# Changing an antibody Fv against human COA8

The target is human cytochrome c oxidase assembly factor 8 (COA8).

Target sequence: APERGAERRDTAPSGVSRFCPPRKSCHDWIGPPDKYSNLRPVHFYIPENESPLEQKLRKLRQETQEWNQQFWANQNLTFSKEKEEFIHSRLKTKGLGLRTESGQKATLNAEEMADFYKEFLSKNFQKHMYYNRDWYKRNFAITFFMGKVALERIWNKLKQKQKKRSN

Starting Fv, with VH and VL each numbered sequentially: VH: EVQLVESGGGLVQPGRSLRLSCAASGFTFSSYGMNWVRQAPGKGLEWVSYISGSGGSTSYADSVQGRFTISRDNGKNSLYLQMNSLRAEDTALYFCARDTEYGSWSFDYWGQGTMVTVSS VL: QSELTQPRSVSGSPGQSVTISCTGTSSNIGAGYDVHWYQQHPGKAPKLLISDNSNRPSGVPDRFSGSKSGNTASLTISGLQAEDEADYYCQSYDSSLDAYVFGTGTDVTVL

Predicted complex (target, then binder):
């Protein structure tokens, strides 16, 4: 049974490079986590007789994946950078160094870090609001096109059955 | 209010290069694919190039393949068209156009265009 | 180069109906790709008039309607008005070119 290809064997290299799928795959399949977004890409199969609706669905899913990966890669980078800056600023305010006497990175407790998370979310509120709206719009559209493709396949199966009888 | 404003057109000699820009506002730019469409004086519309919302997918008309490069900067809400090795037949009014919401593959908002003239 | 074929011009009197055809090939309209329509007044940018064969975007009067059958799409303007005098273009996708394609354009004149 073909479908999203979620559980093909994962032989891809870990961590830092583009995954290169097998050329002969007849199924969608999932690659290793993207270095920057931490999302696992889906690699889409293109059938030989792809209909216009099937093509639109595939391209919509591909673009949605790329859009989502780009958003989270950018947010993860910004989050990490601002988190380190916040920690360093607060340690300086407390008169503490960046490392403990044992040489380990100095940290802030969970209550202190909660201030960072609140500031980060507040600063990025509008961006995340639009992301959430667009995420729901994209997933609704994908679901809609999946339904249209399913109906198209049923119709084509009935046409083939009818044609077979007349021959 | 969705707005698209093209700039960078002008008079240029054949073989030279020109870079067009399109400033977008009034919508979440990174969520929409974008297109360049051109119209030679007194002629019809001709699609030139497409770029996906993320920038990960591009395509070009055969007439410009290898000479033109579409790009975008989602941080600046800007679309670009780098036009190299310009020819007289590239003379046209160049529009940027927003690709419609998911799955329609049509152009729902257009700028007013920027004129490119390629002449000796 | 593949273009969608449209009549060069169409005319009608106010209140009449006019229909503009858009004929493609087996690699675009005939393959099942949707057709979209644009209106362009002189000196203005095109405006999306009909999407997905028959859908009217918000703000488009209901006197504009579209349909598609086989290799051919049609735009019908019922109750023609003076402001409908413009150029009209169809557009689709062509799988053999992997490209958007426009029609040749139709000049609508209101007599």
């Amino acid at each position: 049974a073909p479908e999203r290809g979620a559980e093909r064997r994962d032989t891809a290299p870990s961590g830092v490079s583009r995954f290169c799928p097998p050329r002969k795959s007849c199924h969608d399949w999932i690659g290793p986590p993207d270095k920057y977004s931490n999302l696992r890409p889906v690699h889409f199969y293109i059938p030989e007789n792809e209909s216009p609706l099937e093509q639109k669905l595939r391209k919509l899913r591909q673009e949605t994946q790329e859009w989502n990966q780009q958003f989270w890669a950018n947010q993860n980078l910004t989050f990490s950078k601002e988190k380190e800056e916040f920690i360093h600023s607060r340690l300086k305010t407390k008169g503490l160094g960046l490392r403990t006497e044992s040489g380990q990175k100095a940290t802030l407790n969970a209550e202190e870090m909660a201030d960072f998370y609140k500031e980060f979310l507040s600063k990025n509120f509008q961006k995340h609001m639009y992301y959430n709206r667009d995420w729901y719009k994209r997933n609704f559209a994908i679901t809609f096109f999946m339904g249209k493709v399913a109906l198209e396949r049923i119709w084509n199966k009935l046409k083939q059955k009818q044609k077979k009888r007349s021959n | 209010e969705v707005q698209l404003v093209e700039s960078g057109g002008g008079l240029v000699q054949p073989g030279r290069s020109l870079r067009l820009s399109c400033a977008a506002s009034g919508f979440t730019f990174s969520s929409y694919g974008m297109n360049w469409v051109r119209q030679a004086p007194g002629k019809g519309l001709e699609w030139v190039s497409y770029i996906s919302g993320s920038g990960g997918s591009t395509s070009y008309a055969d007439s410009v393949q290898g000479r033109f490069t579409i790009s975008r900067d989602n941080g600046k809400n800007s679309l670009y068209l780098q036009m190299n090795s310009l020819r007289a037949e590239d003379t046209a009014l160049y529009f940027c156009a927003r690709d419609t919401e998911y799955g329609s593959w049509s152009f729902d908002y257009w700028g007013q265009g920027t004129m490119v003239t390629v002449s000796s | 180069q593949s273009e969608l074929t449209q009549p060069r011009s169409v005319s009608g009197s106010p209140g009449q109906s006019v229909t503009i055809s858009c004929t493609g090939t087996s690699s675009n309209i005939g393959a099942g790709y949707d057709v979209h329509w644009y209106q362009q007044h002189p000196g203005k940018a095109p405006k999306l008039l009909i999407s997905d064969n028959s859908n009217r975007p918000s703000g488009v009067p209901d006197r504009f309607s579209g349909s598609k059958s086989g290799n051919t799409a049609s735009l019908t303007i019922s109750g023609l008005q003076a402001e409908d005098e413009a150029d009209y273009y169809c557009q689709s996708y062509d799988s053999s070119l992997d490209a958007y394609v426009f029609g040749t354009g139709t000049d609508v004149t209101v007599l």

Every structure and binding outcome here is predicted, not measured.

## VH p.Gly33Ala and VL p.Asp94Glu

Does this pair favour predicted binding or disfavour it? Neither, it seems. These CDR-H1 and CDR-L3 positions have no lasting target contact before or after, though VH Gly53 loses its backbone hydrogen bond to target Glu63. The starting design remains the reference, the best so far.

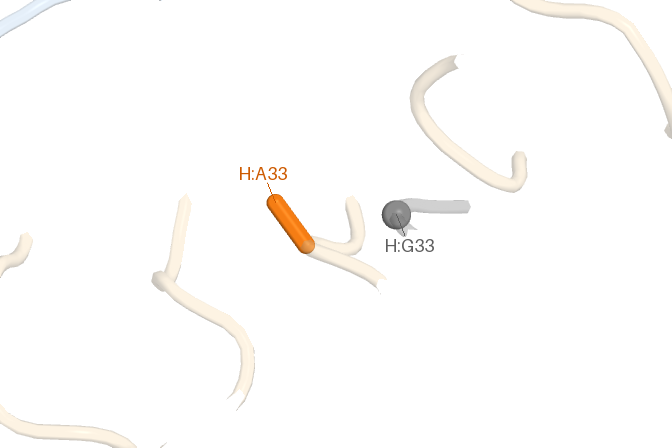
VH p.Gly33Ala, with the old residue gray and the new orange; target residues, blue in close-ups, are too distant to appear here. Throughout, dashed lines are the polar contacts of just the one model drawn; some don't hold up in repeat predictions, and the text doesn't count them.

## VH p.Gly33Ala and p.Trp105Phe

Do these changes hurt predicted binding? Yes, badly. In CDR-H3, Trp105 rests against target Gln55, Lys56 and Lys59, and the mutant cannot be placed reliably. Since Ala33 is tolerated in the previous mutant, losing the broad indole ring is the likelier cause.

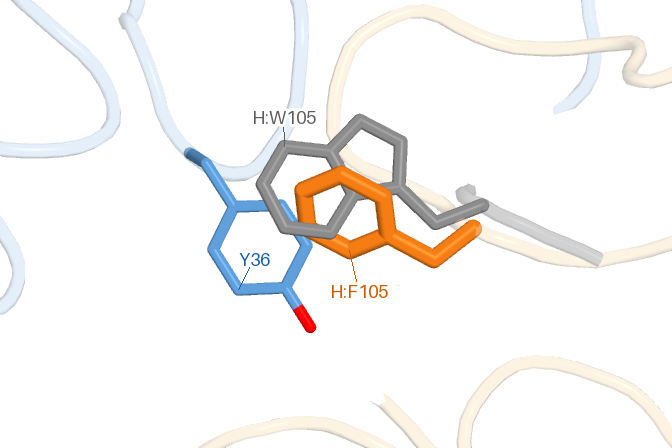
VH p.Trp105Phe with target Tyr36.

## VH p.Ser54Tyr, p.Glu101Gln and p.Tyr102Gln

What would you anticipate from this trio? A steep predicted decline, with no dependable binding arrangement. In the reference, CDR-H2 Ser54 hydrogen-bonds to target Glu63, Glu66 and Gln70, while CDR-H3 Tyr102 lies against target Lys137, Arg138 and Ala141. Crowding the first site or removing the ring from the second could be responsible.

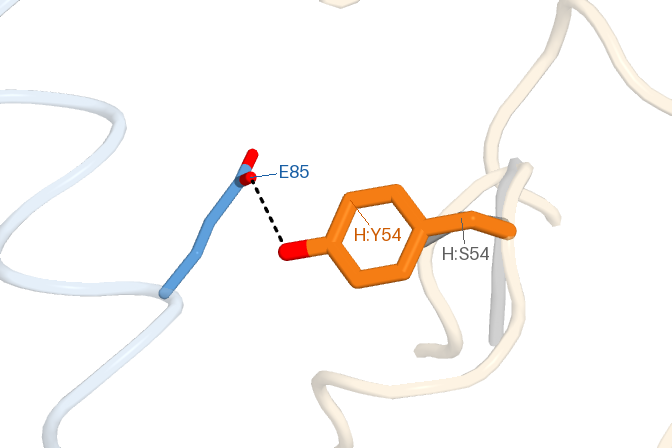
VH p.Ser54Tyr with target Glu85.

## VH p.Gly33Ala and p.Ser104Asp

Is modelled binding favoured or disfavoured here? Slightly disfavoured. Ala33 makes no stable contact, and CDR-H3 residue 104 only grazes target Lys56 as either serine or aspartate. No salt bridge forms, and neighbouring VH Gly103 loses its backbone hydrogen bond to that lysine.

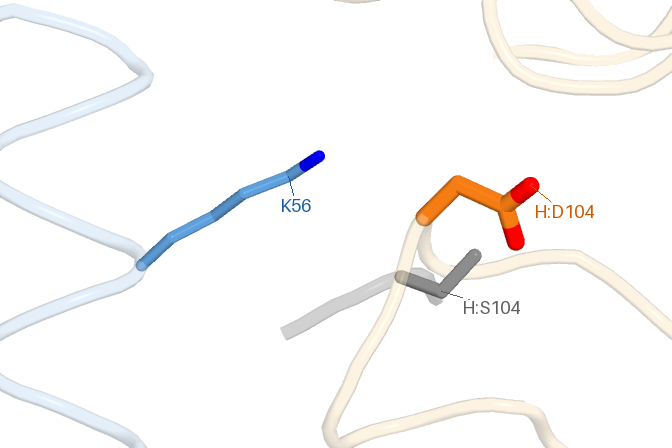
VH p.Ser104Asp with target Lys56.

## VH p.Gly53Ser, p.Arg98Lys, p.Thr100Ser and p.Ser104Asp

Does this set hurt predicted binding? No, it helps, and the mutant becomes the reference. In CDR-H2, residue 53 gains a hydroxyl and trades a backbone hydrogen bond to target Glu63 for a hydrogen bond to target Arg138. VH Tyr50 takes over bonding to Glu63 from VH Ser52 and Ser54, and Ser52 now bonds to target Glu66. The three altered CDR-H3 residues make no lasting contact, so the rearranged network is a plausible explanation, though no change is isolated.

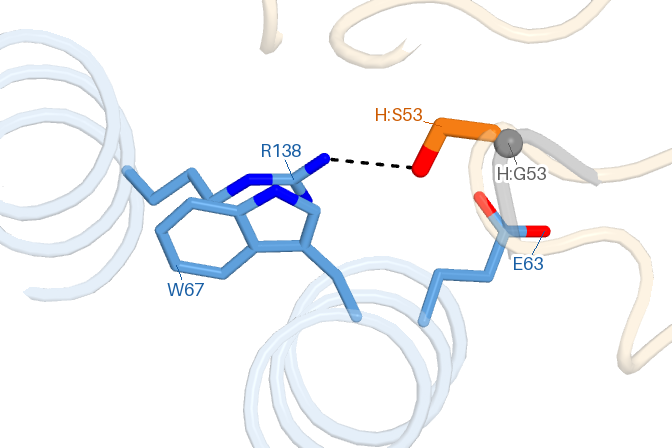
VH p.Gly53Ser with target Glu63, Trp67 and Arg138.

## VH p.Ser100Asn, p.Glu101Leu, p.Asp104Glu, p.Phe107Met and p.Tyr109Val

What would you expect from rewriting CDR-H3 this way? A predicted improvement, and all five changes carry forward. Leu101 gives up the glutamate's salt bridge to target Lys137 and merely brushes target Leu60 and Arg138, while Glu104 skims target Lys56. Elsewhere, VH Ser31 and Asn74 gain hydrogen bonds to target Trp67 and Gln70, respectively. These mixed contacts do not clearly explain the gain.

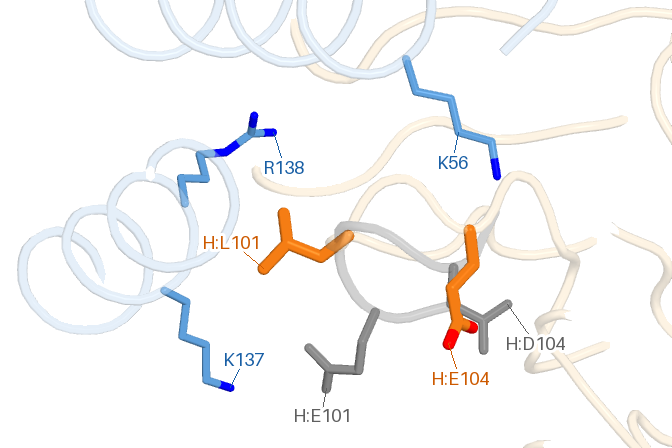
VH p.Glu101Leu and p.Asp104Glu with target Lys56, Lys137 and Arg138.

## VL p.Asp52Tyr and p.Asp98Lys

Does replacing these aspartates favour predicted binding or disfavour it? It strongly disfavours it. CDR-L3 Asp98 loses its salt bridge to target Lys59, and the binder shifts, with CDR-L2 Tyr52 hydrogen-bonding to target Lys148. Removing two acids and adding a positive charge probably suits target Lys56 and Lys59 poorly.

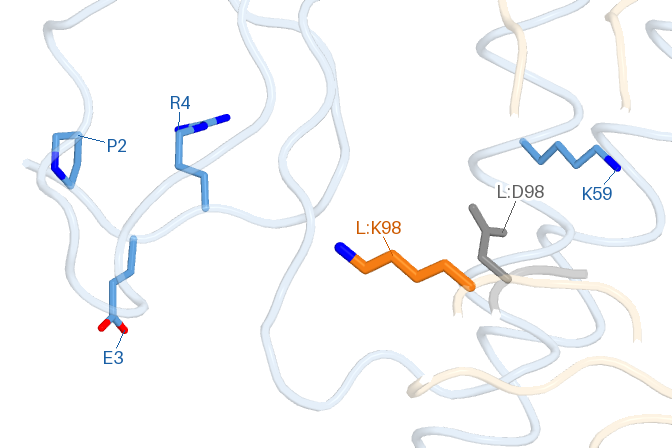
VL p.Asp98Lys with target Pro2, Glu3, Arg4 and Lys59.

## VH p.Asn100Tyr

Does this CDR-H3 change hurt modelled binding? Yes. The asparagine has no lasting contact, and the tyrosine only just reaches target Lys56. The binder moves, separating VH Trp105 from target Lys59 and breaking the salt bridge between VL Asp34 and target Lys56. The ring may be awkward in this version of the loop.

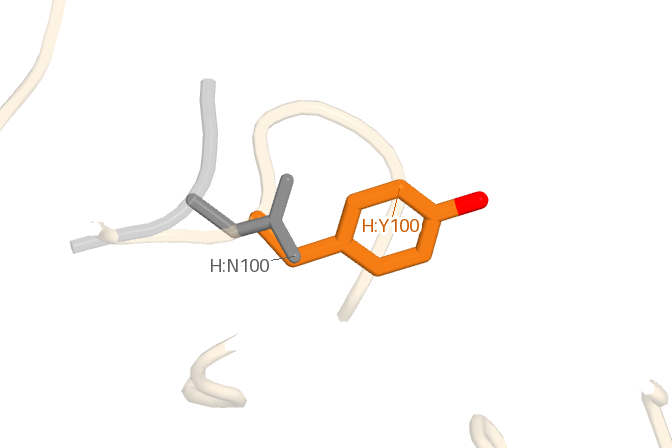
VH p.Asn100Tyr, with no target residue near enough to draw.

## VH p.Ser59Glu, p.Tyr102Phe and p.Ser106Gly

What outcome would you anticipate here? A predicted decline. Phe102 keeps the tyrosine's contact with target Lys137, while CDR-H2 Glu59 and CDR-H3 Gly106 engage nothing steadily. The cost may come from a shift in the binder: VH Trp105 leaves target Gln55 and Lys59, and VH Gly103 loses its bond to target Lys56.

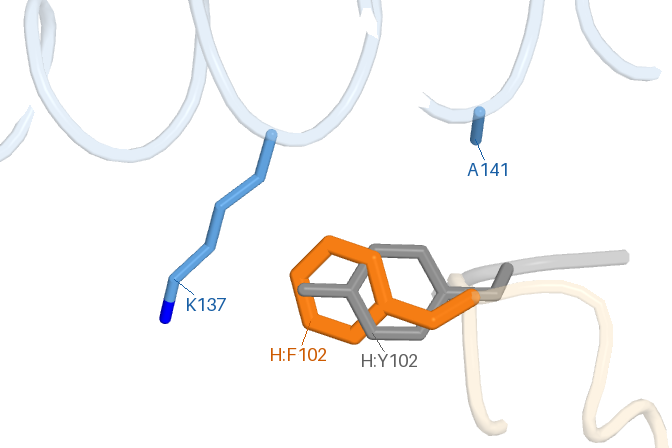
VH p.Tyr102Phe with target Lys137 and Ala141.

## VH p.Ser59Glu, p.Tyr102Phe and p.Glu104Ser

Does this combination favour predicted binding or disfavour it? It favours it slightly and becomes the reference. Phe102 now lies against target Arg138 as well as Lys137, whose long side chains offer a ring some nonpolar surface. Ser104 grazes target Lys56, as the glutamate does. VH Glu59 brushes target Lys59, which loses its salt bridge to VL Asp98. Two changes are shared with the previous mutant, so the choices at VH 104 and 106 appear to make the difference.

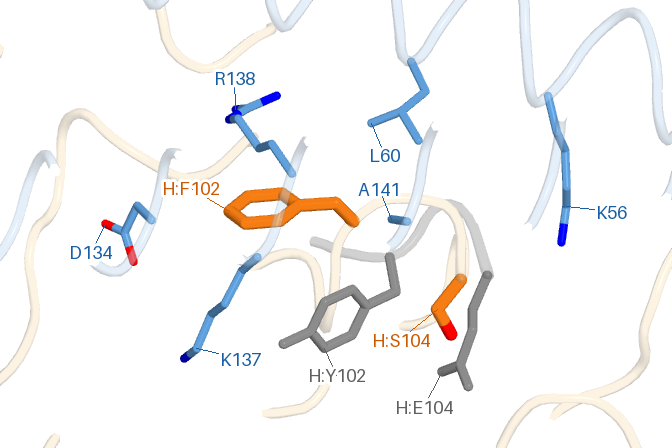
VH p.Tyr102Phe and p.Glu104Ser with target Lys56, Leu60, Asp134, Lys137, Arg138 and Ala141.

## VH p.Leu101Glu

Does restoring this glutamate hurt? No, predicted binding is essentially unchanged, and the reference stays. Unlike the leucine, Glu101 forms a salt bridge with target Lys137. However, VH Ser54 loses its hydrogen bond to target Glu66, perhaps offsetting the gain.

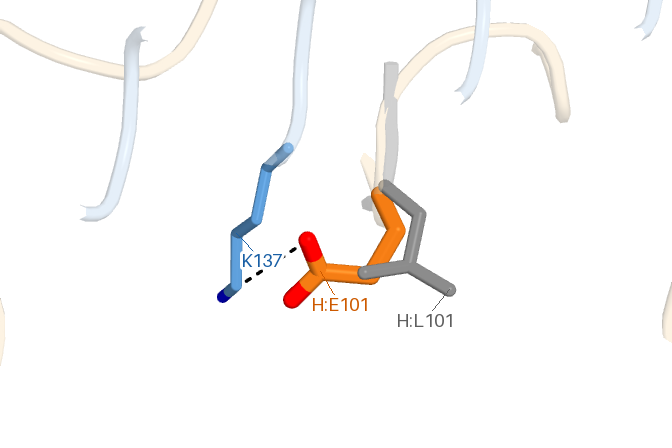
VH p.Leu101Glu with target Lys137.

## VH p.Met107Phe and VL p.Asn55Asp

What would you expect from these CDR-H3 and CDR-L2 changes? Weaker predicted binding. Neither position holds the target before or after, so the effect is probably indirect. VH Ser53 loses its bond to target Arg138, and VH Phe102 comes away from target Lys137 and Arg138.

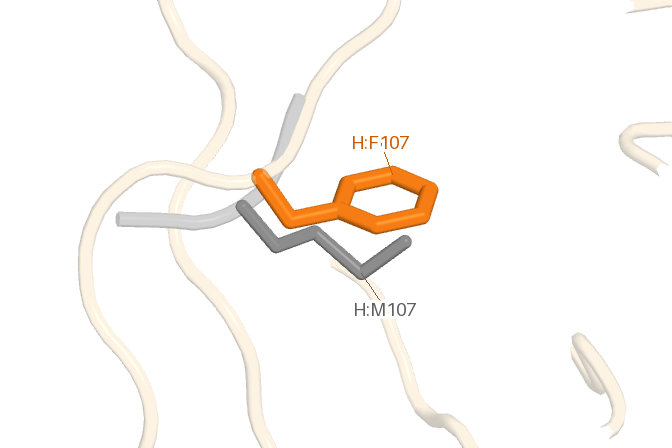
VH p.Met107Phe, with no target residue close enough to show.

## VH p.Ser52Lys, p.Ser104Glu and p.Trp105Leu

Is modelled binding favoured or disfavoured by this trio? Heavily disfavoured, leaving the binder's placement uncertain. A long lysine replaces the small CDR-H2 serine nestled against target Glu63, and leucine replaces the indole spanning target Gln55, Lys56 and Lys59. Either could matter, though the result echoes the earlier loss of Trp105.

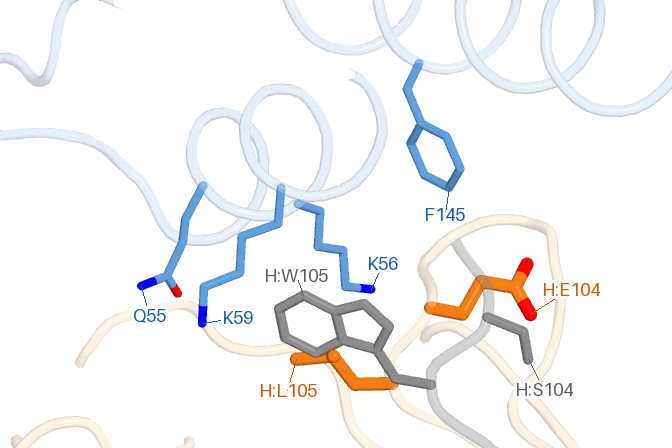
VH p.Trp105Leu and p.Ser104Glu with target Gln55, Lys56, Lys59 and Phe145.

## VH p.Leu101Glu and p.Ser106Gly

Does this CDR-H3 pair hurt predicted binding? No, it helps slightly, giving a new reference. Glu101 again pairs with target Lys137, and VH Phe102 adds contact with target Asp134. Because p.Leu101Glu alone is neutral, Gly106 seems to tip the balance without engaging the target. It may let the loop settle differently, but any benefit looks context-dependent, since it also appears in an earlier, poorer mutant.

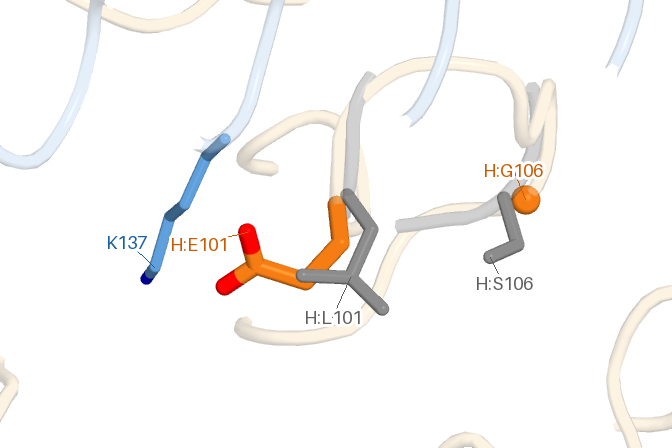
VH p.Leu101Glu and p.Ser106Gly with target Lys137.

## VH p.Ser53Tyr and p.Glu101Gln, with VL p.Tyr93Asp

What would you anticipate from these three? A large predicted decline, with no trustworthy complex. They remove the serine bonded to target Arg138, the charge paired with target Lys137, and a CDR-L3 ring lightly touching target Gln55 and Lys59. Their effects cannot be separated.

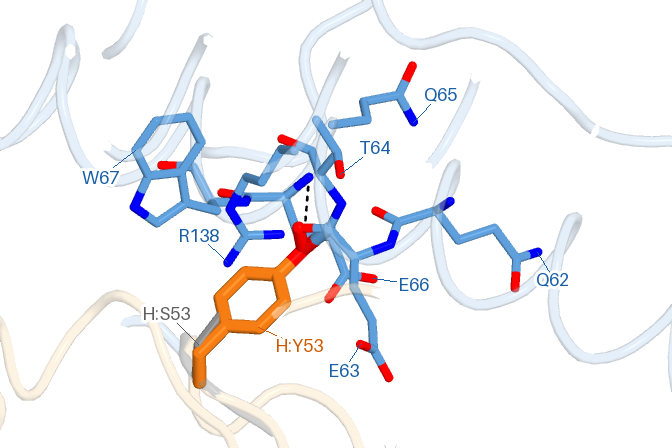
VH p.Ser53Tyr with target residues including Glu63, Glu66, Trp67 and Arg138.

## VH p.Val109Tyr, with VL p.Asn55Glu and p.Tyr100His

Do these changes favour predicted binding or disfavour it? Apparently neither, so they are not kept. None of these CDR positions contacts the target steadily in either form. New backbone hydrogen bonds from VH Gly55 and Gly56 to the target's Gly5–Ala6 stretch bring no evident benefit.

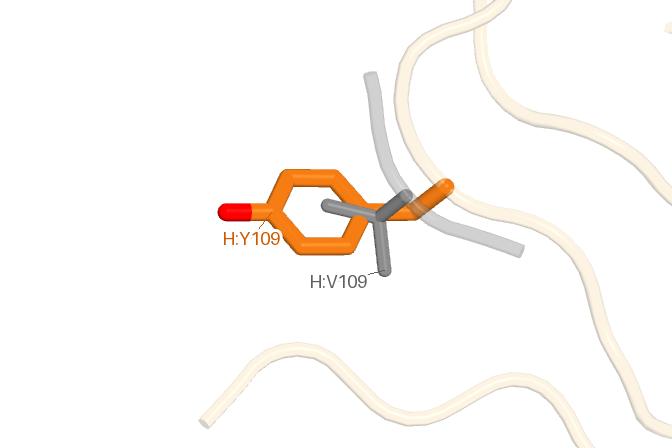
VH p.Val109Tyr, with no target residue within drawing range.

## VH p.Asp99Gln, p.Asn100Tyr and p.Val109Tyr

Does this CDR-H3 set hurt modelled binding? No, it is about the same, and the reference stands. All three positions remain without lasting contacts, although VH Trp105 parts from target Lys59. Tyr100, unfavourable on its own earlier, is tolerated in this different loop sequence.

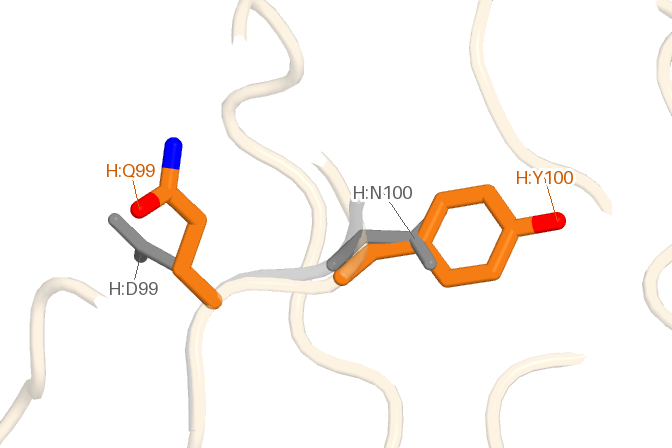
VH p.Asp99Gln and p.Asn100Tyr, with no target residue near enough to appear.

## What COA8 wants from a binder

The best design is the reference formed by adding VH p.Leu101Glu and p.Ser106Gly. Its predicted binding is far better than the starting design's, with moderate confidence in the interface. Overall it carries VH p.Gly53Ser, p.Ser59Glu, p.Arg98Lys, p.Thr100Asn, p.Tyr102Phe, p.Ser106Gly, p.Phe107Met and p.Tyr109Val, with VL unchanged.

Final sequence: VH: EVQLVESGGGLVQPGRSLRLSCAASGFTFSSYGMNWVRQAPGKGLEWVSYISSSGGSTEYADSVQGRFTISRDNGKNSLYLQMNSLRAEDTALYFCAKDNEFGSWGMDVWGQGTMVTVSS VL: QSELTQPRSVSGSPGQSVTISCTGTSSNIGAGYDVHWYQQHPGKAPKLLISDNSNRPSGVPDRFSGSKSGNTASLTISGLQAEDEADYYCQSYDSSLDAYVFGTGTDVTVL

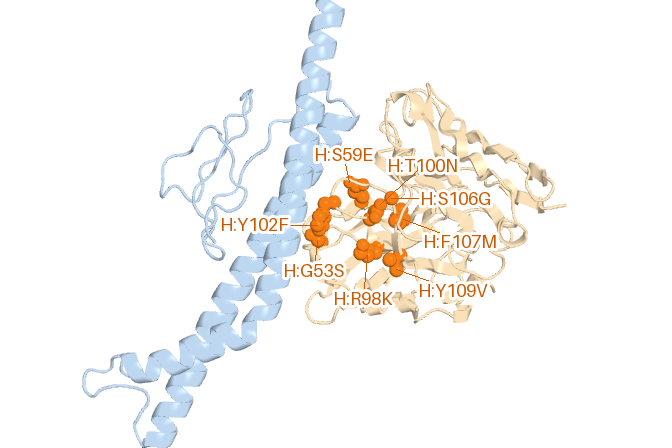
The final complex, with the target pale blue, the binder pale orange and side chains that differ from the start as orange spheres.

The predictions favour aromatic rings flanked by acids at two basic patches. At the first, VH Trp105 covers target Gln55, Lys56 and Lys59, while VL Tyr33 meets target Pro52 and Gln55. VL Asp34, VL Asp52 and the VH Gly103 backbone hold target Lys56, and VH Glu59 pairs with target Lys59. At the second, VH Phe102 lies across target Asp134, Lys137 and Arg138, with VH Glu101 supplying the opposite charge to Lys137.

Around target Glu63, Glu66, Gln70 and Arg138, the predictions favour polar side chains: small serines at VH 52 to 54, supported by VH Tyr50 and Asn74. VH Thr28 and Ser31 add hydrogen bonds to target Arg133 and Asp134.

They disfavour mutants that shrink VH Trp105, put bulky residues at VH 52 to 54, or strip the VL acids near the target's lysines, though each warning rests on combined changes. CDR-H3 positions without direct contacts also seem to matter, and are best judged together with their neighbours.